Designing a small binder against a bacterial DUF3574 protein

A tryptophan side chain marks one side of the site on this target, a bacterial DUF3574 domain-containing protein. Elsewhere the site offers the open edge of a β-strand, to which a 91-residue minibinder adds a strand of its own. All structures and changes in binding described here are computed, not measured.

Target sequence: MRRLAPLFILWAIACSSVLYVREQCDTLYFGTARPDGTSVTDAEWRQFVREVIEPHVPGFTQWAAQGEWKGKSEATHIVQIVHSAREQPPIAQMIAEYKQRFAQESVLHVRSIVWLQVR

Starting binder: SKDVEVDTRRSGEVEVEFDGRKFTIRVKKDGDDVTLSFIDSDGETLFEADWSDKLKFAFALPFNFPIDDSILPVDVLIRPDGKVSLRLVSN

Co-folded model of the target and the binder:
């Protein structure tokens, strides 16, 4: 009895690990410094999110961060979208719109793999 | 902990080892556009980053890659000087 219980526990743990769902995580880093020395305001950012991101992405996470280099910093909006491979958000379109609206030269886009436990 | 520095100013591939495992770092430079790929030994892309070489600030990207039954914690620093640093995070 006791010798079989440890083996069943280990087997069950391994089976649970197989039940993880593999998804894509797209993270977008929207810098706010403009070439003319002004910044993308919070109101402008909220409007961009409402008009460009929310229509295509039913759920996402966002937060504020700082880009840093040699003592200089830039406030940055980070948007993270976790999705299945079947449900591709229009990332290139979102980036192009941000660049057009705010004269941005670069938007860092990172795609990584995440494992979600199915519940 | 081990640090790897990759030059992104030209296309190329570099094989690296983290935690006894081999990975490939691939850089694609197309005009101003840079694509960095981090690829495991099975050929799976664990992350891919796209930016232009007009980037003005560094970005620190903490990853916890699920590799087999483990987690591989890697910090990636994308720098505006055309270098990327990858570091295995130690306990």
């Amino acid at each position: 009895m006791r010798r079989l219980a440890p083996l069943f526990i280990l087997w069950a743990i391994a089976c649970s690990s197989v039940l993880y769902v593999r998804e894509q995580c797209d993270t977008l880093y929207f810098g706010t410094a403009r070439p003319d020395g002004t910044s993308v305001t919070d109101a402008e950012w909220r409007q961009f999110v409402r008009e460009v991101i929310e229509p295509h992405v039913p759920g996402f996470t966002q937060w504020a961060a700082q880009g840093e280099w040699k003592g200089k910093s830039e406030a940055t909006h980070i948007v993270q979208i976790v999705h299945s491979a079947r449900e591709q958000p229009p990332i290139a379109q979102m980036i192009a719109e941000y660049k057009q609206r705010f004269a941005q030269e670069s938007v860092l886009h990172v795609r990584s793999i995440v494992w979600l436990q199915v519940r | 902990s081990k640090d790897v520095e990759v030059d992104t100013r030209r296309s190329g591939e570099v094989e690296v080892e983290f935690d006894g495992r081999k990975f490939t770092i691939r850089v694609k430079k197309d005009g101003d556009d840079v694509t960095l790929s981090f690829i495991d030994s099975d050929g799976e892309t664990l992350f891919e980053a796209d930016w232009s070489d007009k980037l003005k600030f560094a970005f620190a990207l903490p990853f916890n890659f699920p590799i087999d039954d483990s987690i591989l914690p890697v910090d990636v620093l994308i720098r505006p000087d055309g270098k990327v640093s990858l570091r295995l995070v130690s306990n």

The tryptophan is the target's W69, met at the start by binder residues A58, R79, P80 and D81. The binder's fifth strand, including L46, E48, D50 and S52, makes backbone hydrogen bonds along the target from I113 to S106. A loop follows, and then the sixth strand lays F59, L61 and F63 over the target's Y29, L108 and V110. Each variant is built on the best design so far, the current lead, and compared with it. Replacements are always in the binder.

With F59→H, the modelled interface holds level. Histidine lies against the target's Y29 and L108 just as phenylalanine does, suggesting that a smaller, more polar ring can serve here. Binder K56 also gains a salt bridge to target E74, with no net benefit. The starting design remains the current lead.

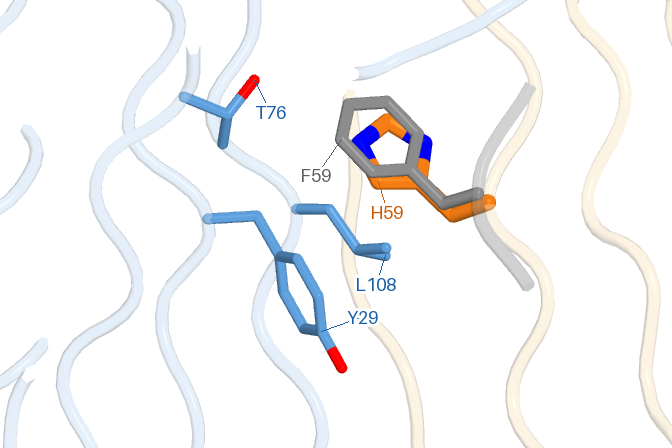
F59→H near target Y29, T76 and L108, with the old side chain gray, the new one orange and target residues blue. Throughout, dashed lines are the polar contacts of just the one model drawn; the text counts only contacts that most of the models share.

The double replacement F57→R/A58→S is predicted to weaken binding. In the binder's loop, F57 spreads across target G67, E68 and K72 through E74, whereas arginine forms a salt bridge with E74 and a hydrogen bond to T76. Serine at 58 stays beside target W69 and still bonds to the backbone of E68, while binder S52 loses its bond to the backbone of target E105. The new polar contacts may not repay what is lost, but the two replacements cannot be judged separately. Neither is kept.

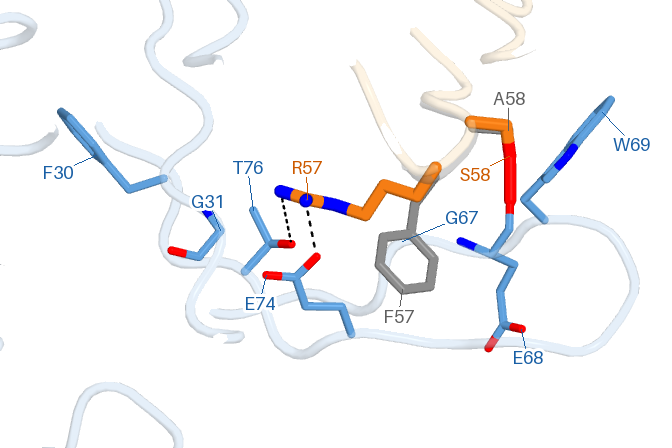
F57→R/A58→S among target residues including G67, E68, W69, E74 and T76.

V89→K leaves predicted binding essentially unchanged. The position is on the binder's eighth strand, where neither valine nor lysine makes lasting contact with the target, and valine is retained.

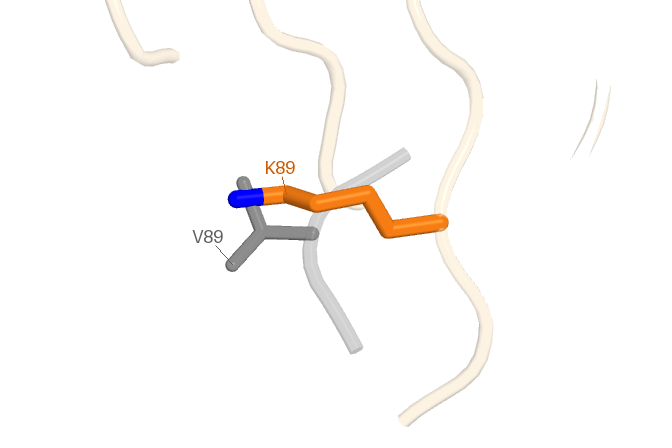
V89→K, with no target residue near enough to be drawn.

With D32→K, the modelled interface improves. This binder loop position engages the target neither before nor after the charge reversal, so the effect is presumably indirect. Binder K56 now lies against target E74 and forms a salt bridge with it, and binder S52 gains a hydrogen bond to target K99. Meanwhile binder F57 leaves target K72 and S73, and binder D81 leaves target W69. This variant becomes the current lead.

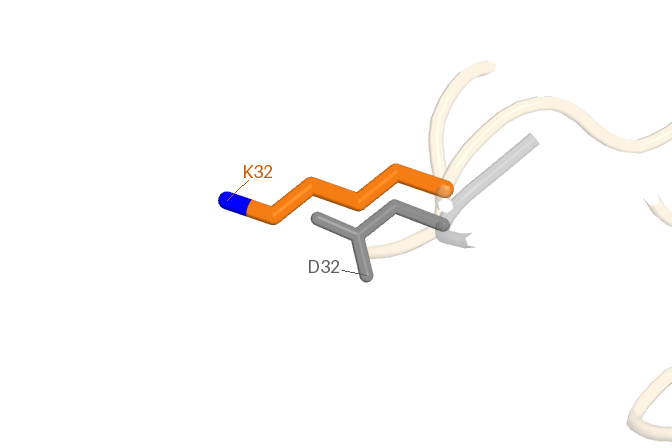
D32→K, with no target residue within drawing range.

The L55→M variant is predicted to bind more weakly. Leucine, in the loop after the binder's fifth strand, only grazes target S106 and L108, and methionine grazes S106 alone. Nearby, binder K56 loses its hydrogen bond to the backbone of target A33 and its close fit against E74, and binder S52 lets go of target K99. Leucine may help shape the loop for its neighbours, and it stays.

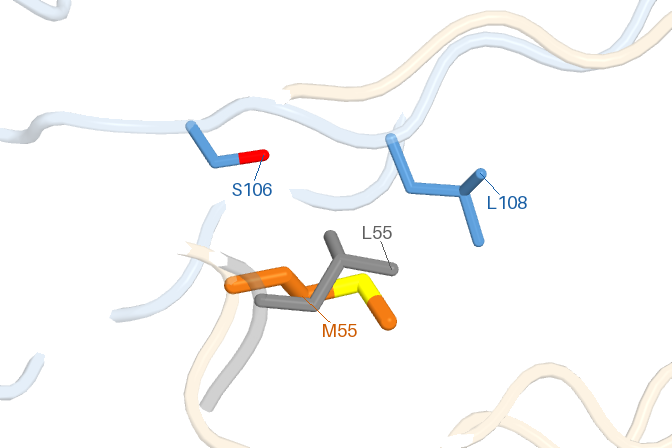
L55→M beside target S106 and L108.

Under W51→I/P80→V, the modelled interface deteriorates sharply. In the current lead, W51 on the fifth strand covers target L108, and P80 in a loop rests against target W69. The variant cannot be placed reliably on the target, so its contacts are unknown. Losing either the broad indole ring or proline's backbone constraint could be responsible, and the pair is discarded.

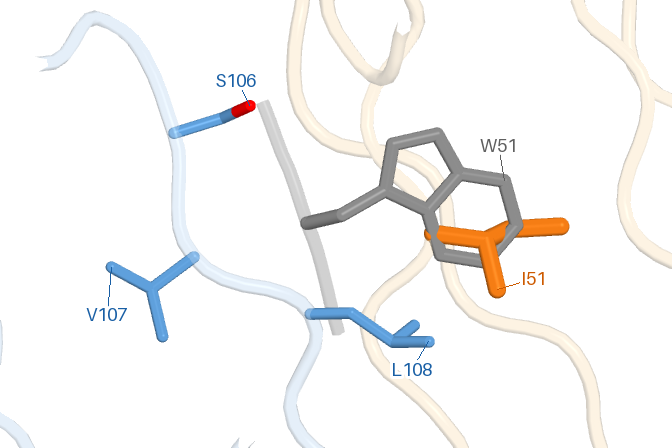
W51→I near target S106, V107 and L108.

D81→F is predicted to weaken binding greatly. The loop aspartate has no persistent target contact in the current lead, and phenylalanine merely brushes target W69. Elsewhere the binder's S52, K56 and L61 lose contacts with the target's K99, E74 and Y29, respectively. An aromatic ring near a tryptophan does not guarantee stacking, and this one may disturb a turn that suits aspartate. It is not adopted.

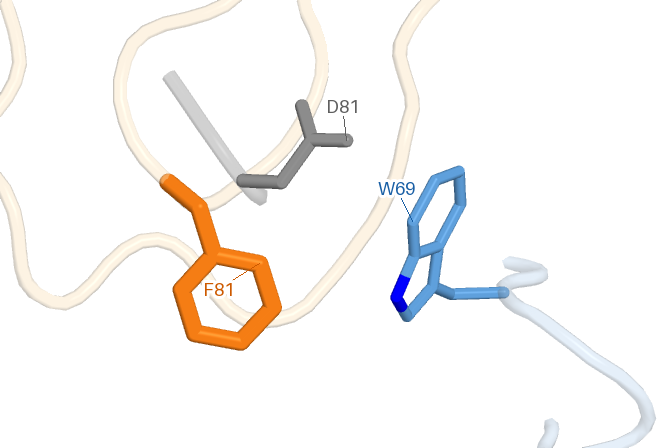
D81→F next to target W69.

The F59→H/P66→F variant is predicted to bind more tightly. Both positions lie on the sixth strand. Histidine again preserves the contacts with target Y29 and L108, while phenylalanine at 66 finds no stable partner, although proline touched target W115. Binder F57 gains target G31 and binder D81 returns to target W69, but the salt bridge from binder E44 to target R22 goes. F59→H alone was neutral in an earlier background and P66→F is not tested alone, so the gain belongs to the pair. Both enter the current lead.

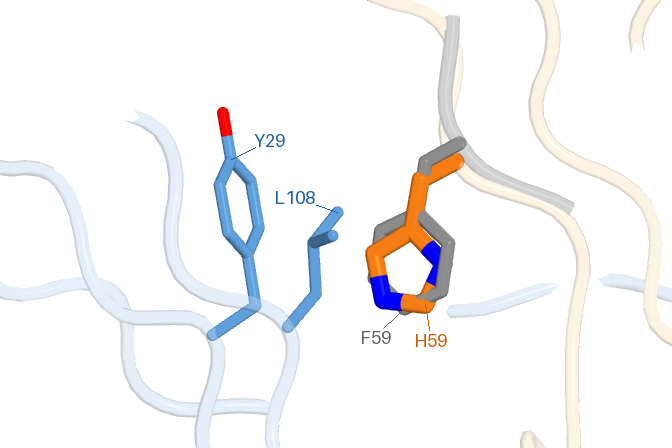
F59→H against target Y29 and L108.

With K54→I, predicted binding weakens drastically. The loop lysine lies against target E105, where its flexible chain and positive charge suit an acidic neighbour. The isoleucine variant yields no trustworthy arrangement of the complex. A β-branched hydrophobic residue may fit poorly with both the loop and this polar surface, and lysine is retained.

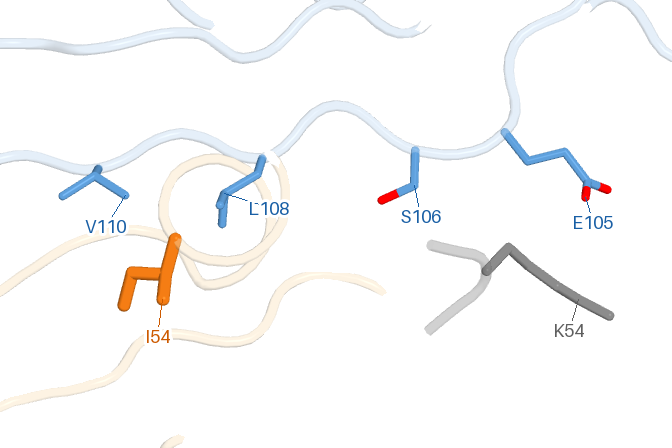
K54→I laid onto the earlier design's pose, near target E105, S106, L108 and V110.

F57→T makes no appreciable difference to the modelled interface. Phenylalanine reaches target G31, G67, E68, E74 and T76, while threonine keeps only G67 and E68, and binder K56 settles against target A33. The ring's wider reach therefore seems dispensable, which cautions against blaming its loss alone for the F57→R/A58→S result. The current lead keeps F57.

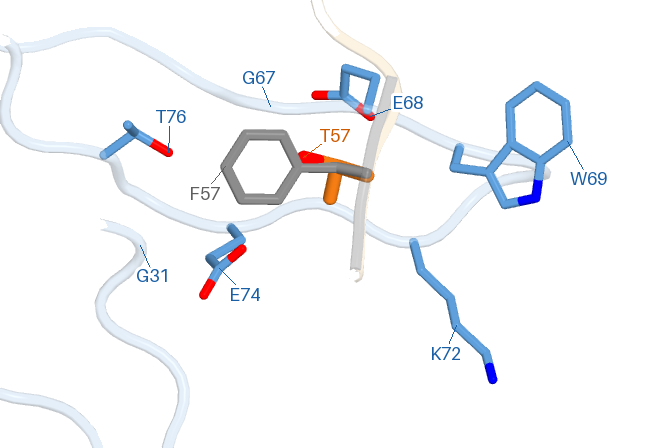
F57→T among target residues including G31, G67, E68, E74 and T76.

For W51→Y/K56→E, the prediction is much weaker binding. Tyrosine still covers target L108, but position 56 changes completely. Lysine pairs with target E74 and donates hydrogen bonds to Q104 and the backbone of A33, whereas glutamate makes only glancing contact with target W69. Binder F57 also loses target G31. A carboxylate is a poor match for an acid and a set of hydrogen-bond acceptors, which plausibly explains the loss, though the tyrosine may contribute. Both replacements are dropped.

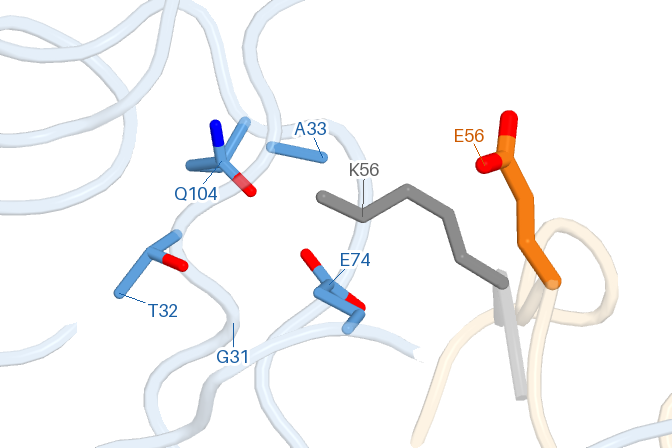
K56→E near target G31, T32, A33, E74 and Q104.

The modelled interface deteriorates with S52→N. At the end of the fifth strand, asparagine keeps the backbone hydrogen bond to target S106 and leans on E105, but lacks serine's hydrogen bond to the E105 backbone. Binder K56 loosens against target E74, and binder F57 slides from target G31 and T76 toward K72 and S73. The larger side chain seems to displace the following loop, and a restored salt bridge from binder E44 to target R22 does not compensate. Serine stays.

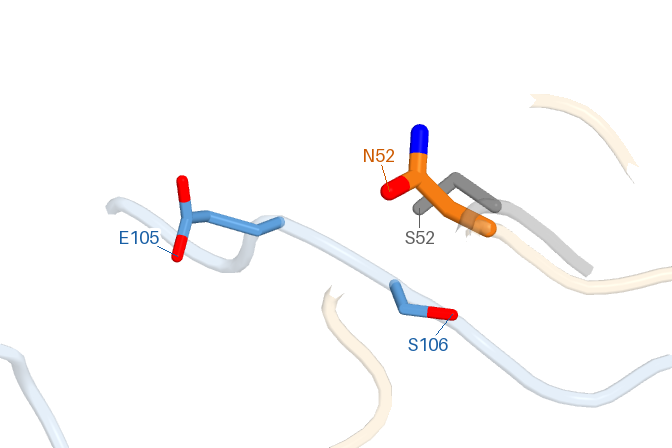
S52→N beside target E105 and S106.

Predicted binding is about the same after E48→D. This fifth-strand residue holds target R111 through a backbone hydrogen bond, which the shorter acid preserves. Binder D50 gains contact and a hydrogen bond with target H109, without a clear benefit, and the current lead is unchanged.

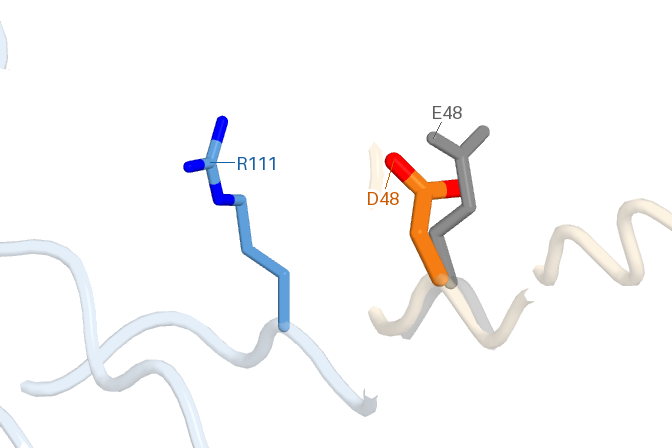
E48→D opposite target R111.

W51→R is predicted to weaken binding severely. Where tryptophan covers target L108, arginine only skims V107 and L108. Binder K56 loses its hold on target A33 and E74, although binder K54 gains a salt bridge to target E105. This single replacement suggests that a charged chain cannot stand in for the large ring, either over the leucine or in supporting the next loop. W51 is retained.

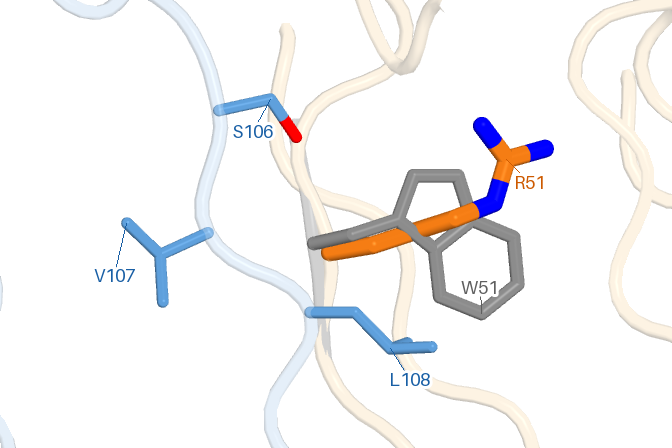
W51→R near target S106, V107 and L108.

With F63→I, the modelled interface neither improves nor deteriorates. Phenylalanine on the sixth strand rests on target V110, while isoleucine sits more loosely over V110 and S112. Binder F66 reaches target W115 and binder E44 pairs with target R22, as binder D81 leaves target W69. These shifts may offset one another, and the replacement is not carried forward.

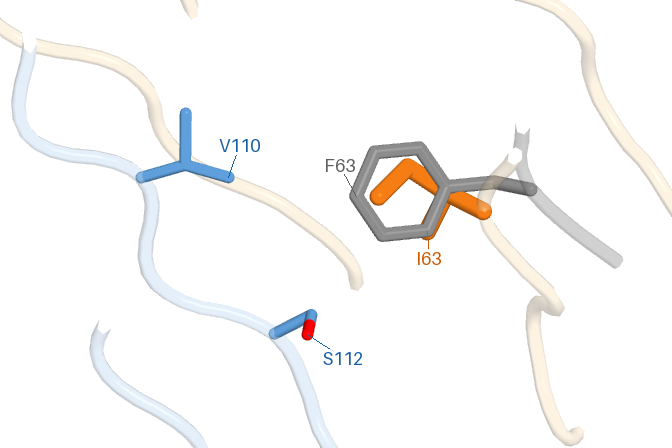
F63→I over target V110 and S112.

The L55→S variant is predicted to bind far more weakly. Serine, like methionine, keeps only a faint contact with target S106 and none with L108. Binder K56 again comes away from target A33 and E74, this time losing the salt bridge too. Since both a flexible hydrophobic chain and a small polar one do worse, leucine's particular shape probably supports the loop. The current lead stands.

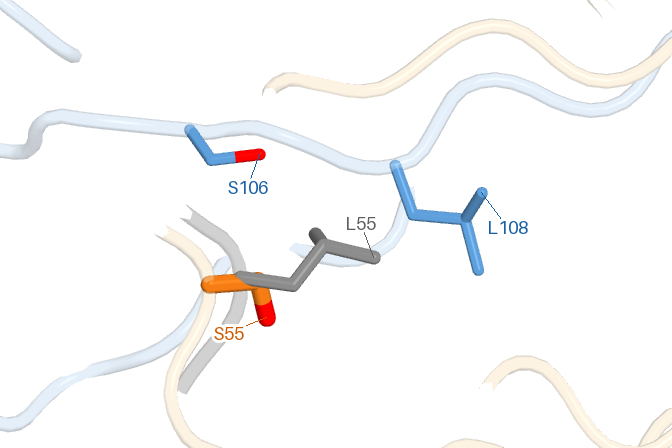
L55→S beside target S106 and L108.

D3→S is predicted to strengthen binding. Neither residue, on the binder's first strand, holds any contact with the target. The differences appear along the paired strands, where binder E44 regains its salt bridge to target R22, binder L46 makes a backbone hydrogen bond to target I113, and binder F47 moves from target V110 to S112. Binder K54 no longer lies against target E105. How the serine brings this about is unclear, but the variant becomes the current lead.

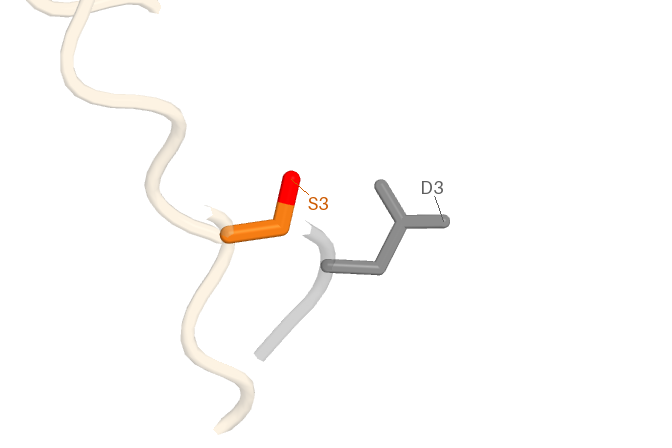
D3→S, with no target residue close enough to appear.

In this background, the E48→D variant is predicted to bind more weakly. The backbone bond to target R111 survives and binder D50 again engages target H109, but the binder's E44, L46 and F47 lose their newly gained contacts with the target's R22, I113 and S112. Aspartate is generally a poor strand former, and it may cost more now that the pairing extends further. Glutamate is kept.

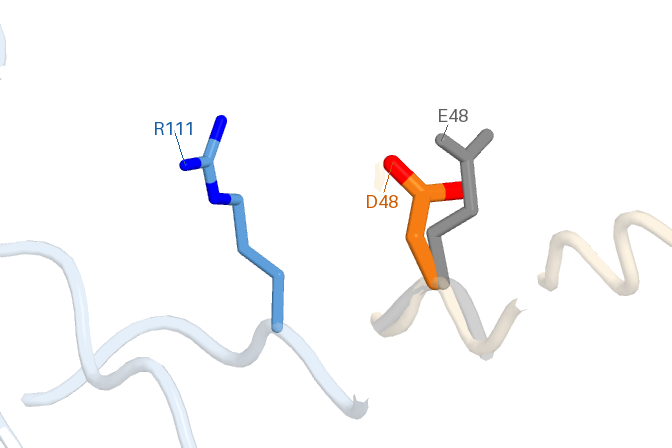
E48→D alongside target R111.

E48→M leaves the modelled interface much as it is. Methionine maintains the backbone bond to target R111, and binder D50 gains contact with target H109, while binder D53 comes close to the like-charged target E105. A negative charge at 48 thus appears unnecessary, even opposite an arginine. The current lead does not change.

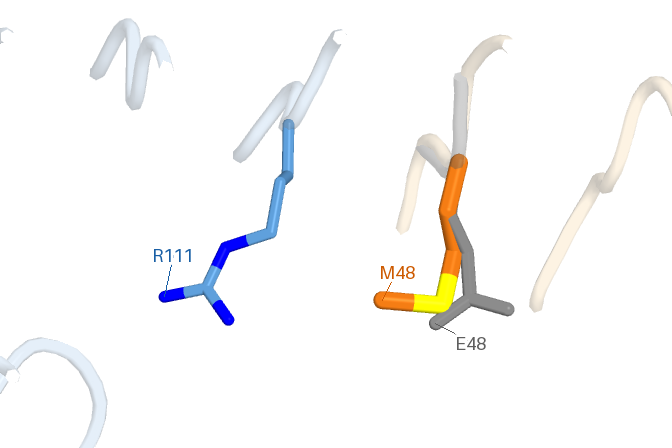
E48→M facing target R111.

The best design overall carries D3→S/D32→K/F59→H/P66→F. It is predicted to bind far more tightly than the starting design, and its interface is modelled with confidence.

Final binder: SKSVEVDTRRSGEVEVEFDGRKFTIRVKKDGKDVTLSFIDSDGETLFEADWSDKLKFAHALPFNFFIDDSILPVDVLIRPDGKVSLRLVSN

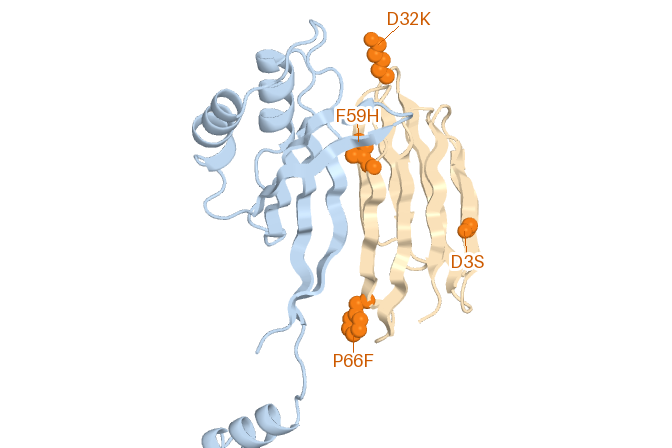
The whole final complex, with the target pale blue, the binder pale orange and side chains that differ from the start shown as orange spheres.

The predictions favor a binder that pairs its backbone with the target's S106, H109, R111 and I113, with binder E44 meeting target R22 at one end. Along this strand, binder position 48 accepts glutamate or methionine more reliably than aspartate. Position 51 is best left as tryptophan over target L108, and position 52 as a small hydrogen-bonding serine.

In the following binder loop, the predictions favor K54, L55 and K56, the last addressing target E74, Q104 and the backbone of A33. Contacts of K56 are lost in many variants with weaker predicted binding. Binder A58 bonds to the backbone of target E68 and joins R79, P80 and D81 around target W69. The sixth strand supplies rings and hydrophobic side chains for target Y29, L108 and V110, and in the final model binder F65 and F66 reach target W115, with F66 also meeting Y20. There is latitude for threonine at binder position 57, either ring at 59 and isoleucine at 63.

The predictions disfavor arginine at binder position 51, asparagine at 52, isoleucine at 54, methionine or serine at 55, phenylalanine at 81 and probably an acid at 56. They also favor attention to positions away from the target, since replacing the binder's aspartates at 3 and 32 improves the modelled interface without either position joining it.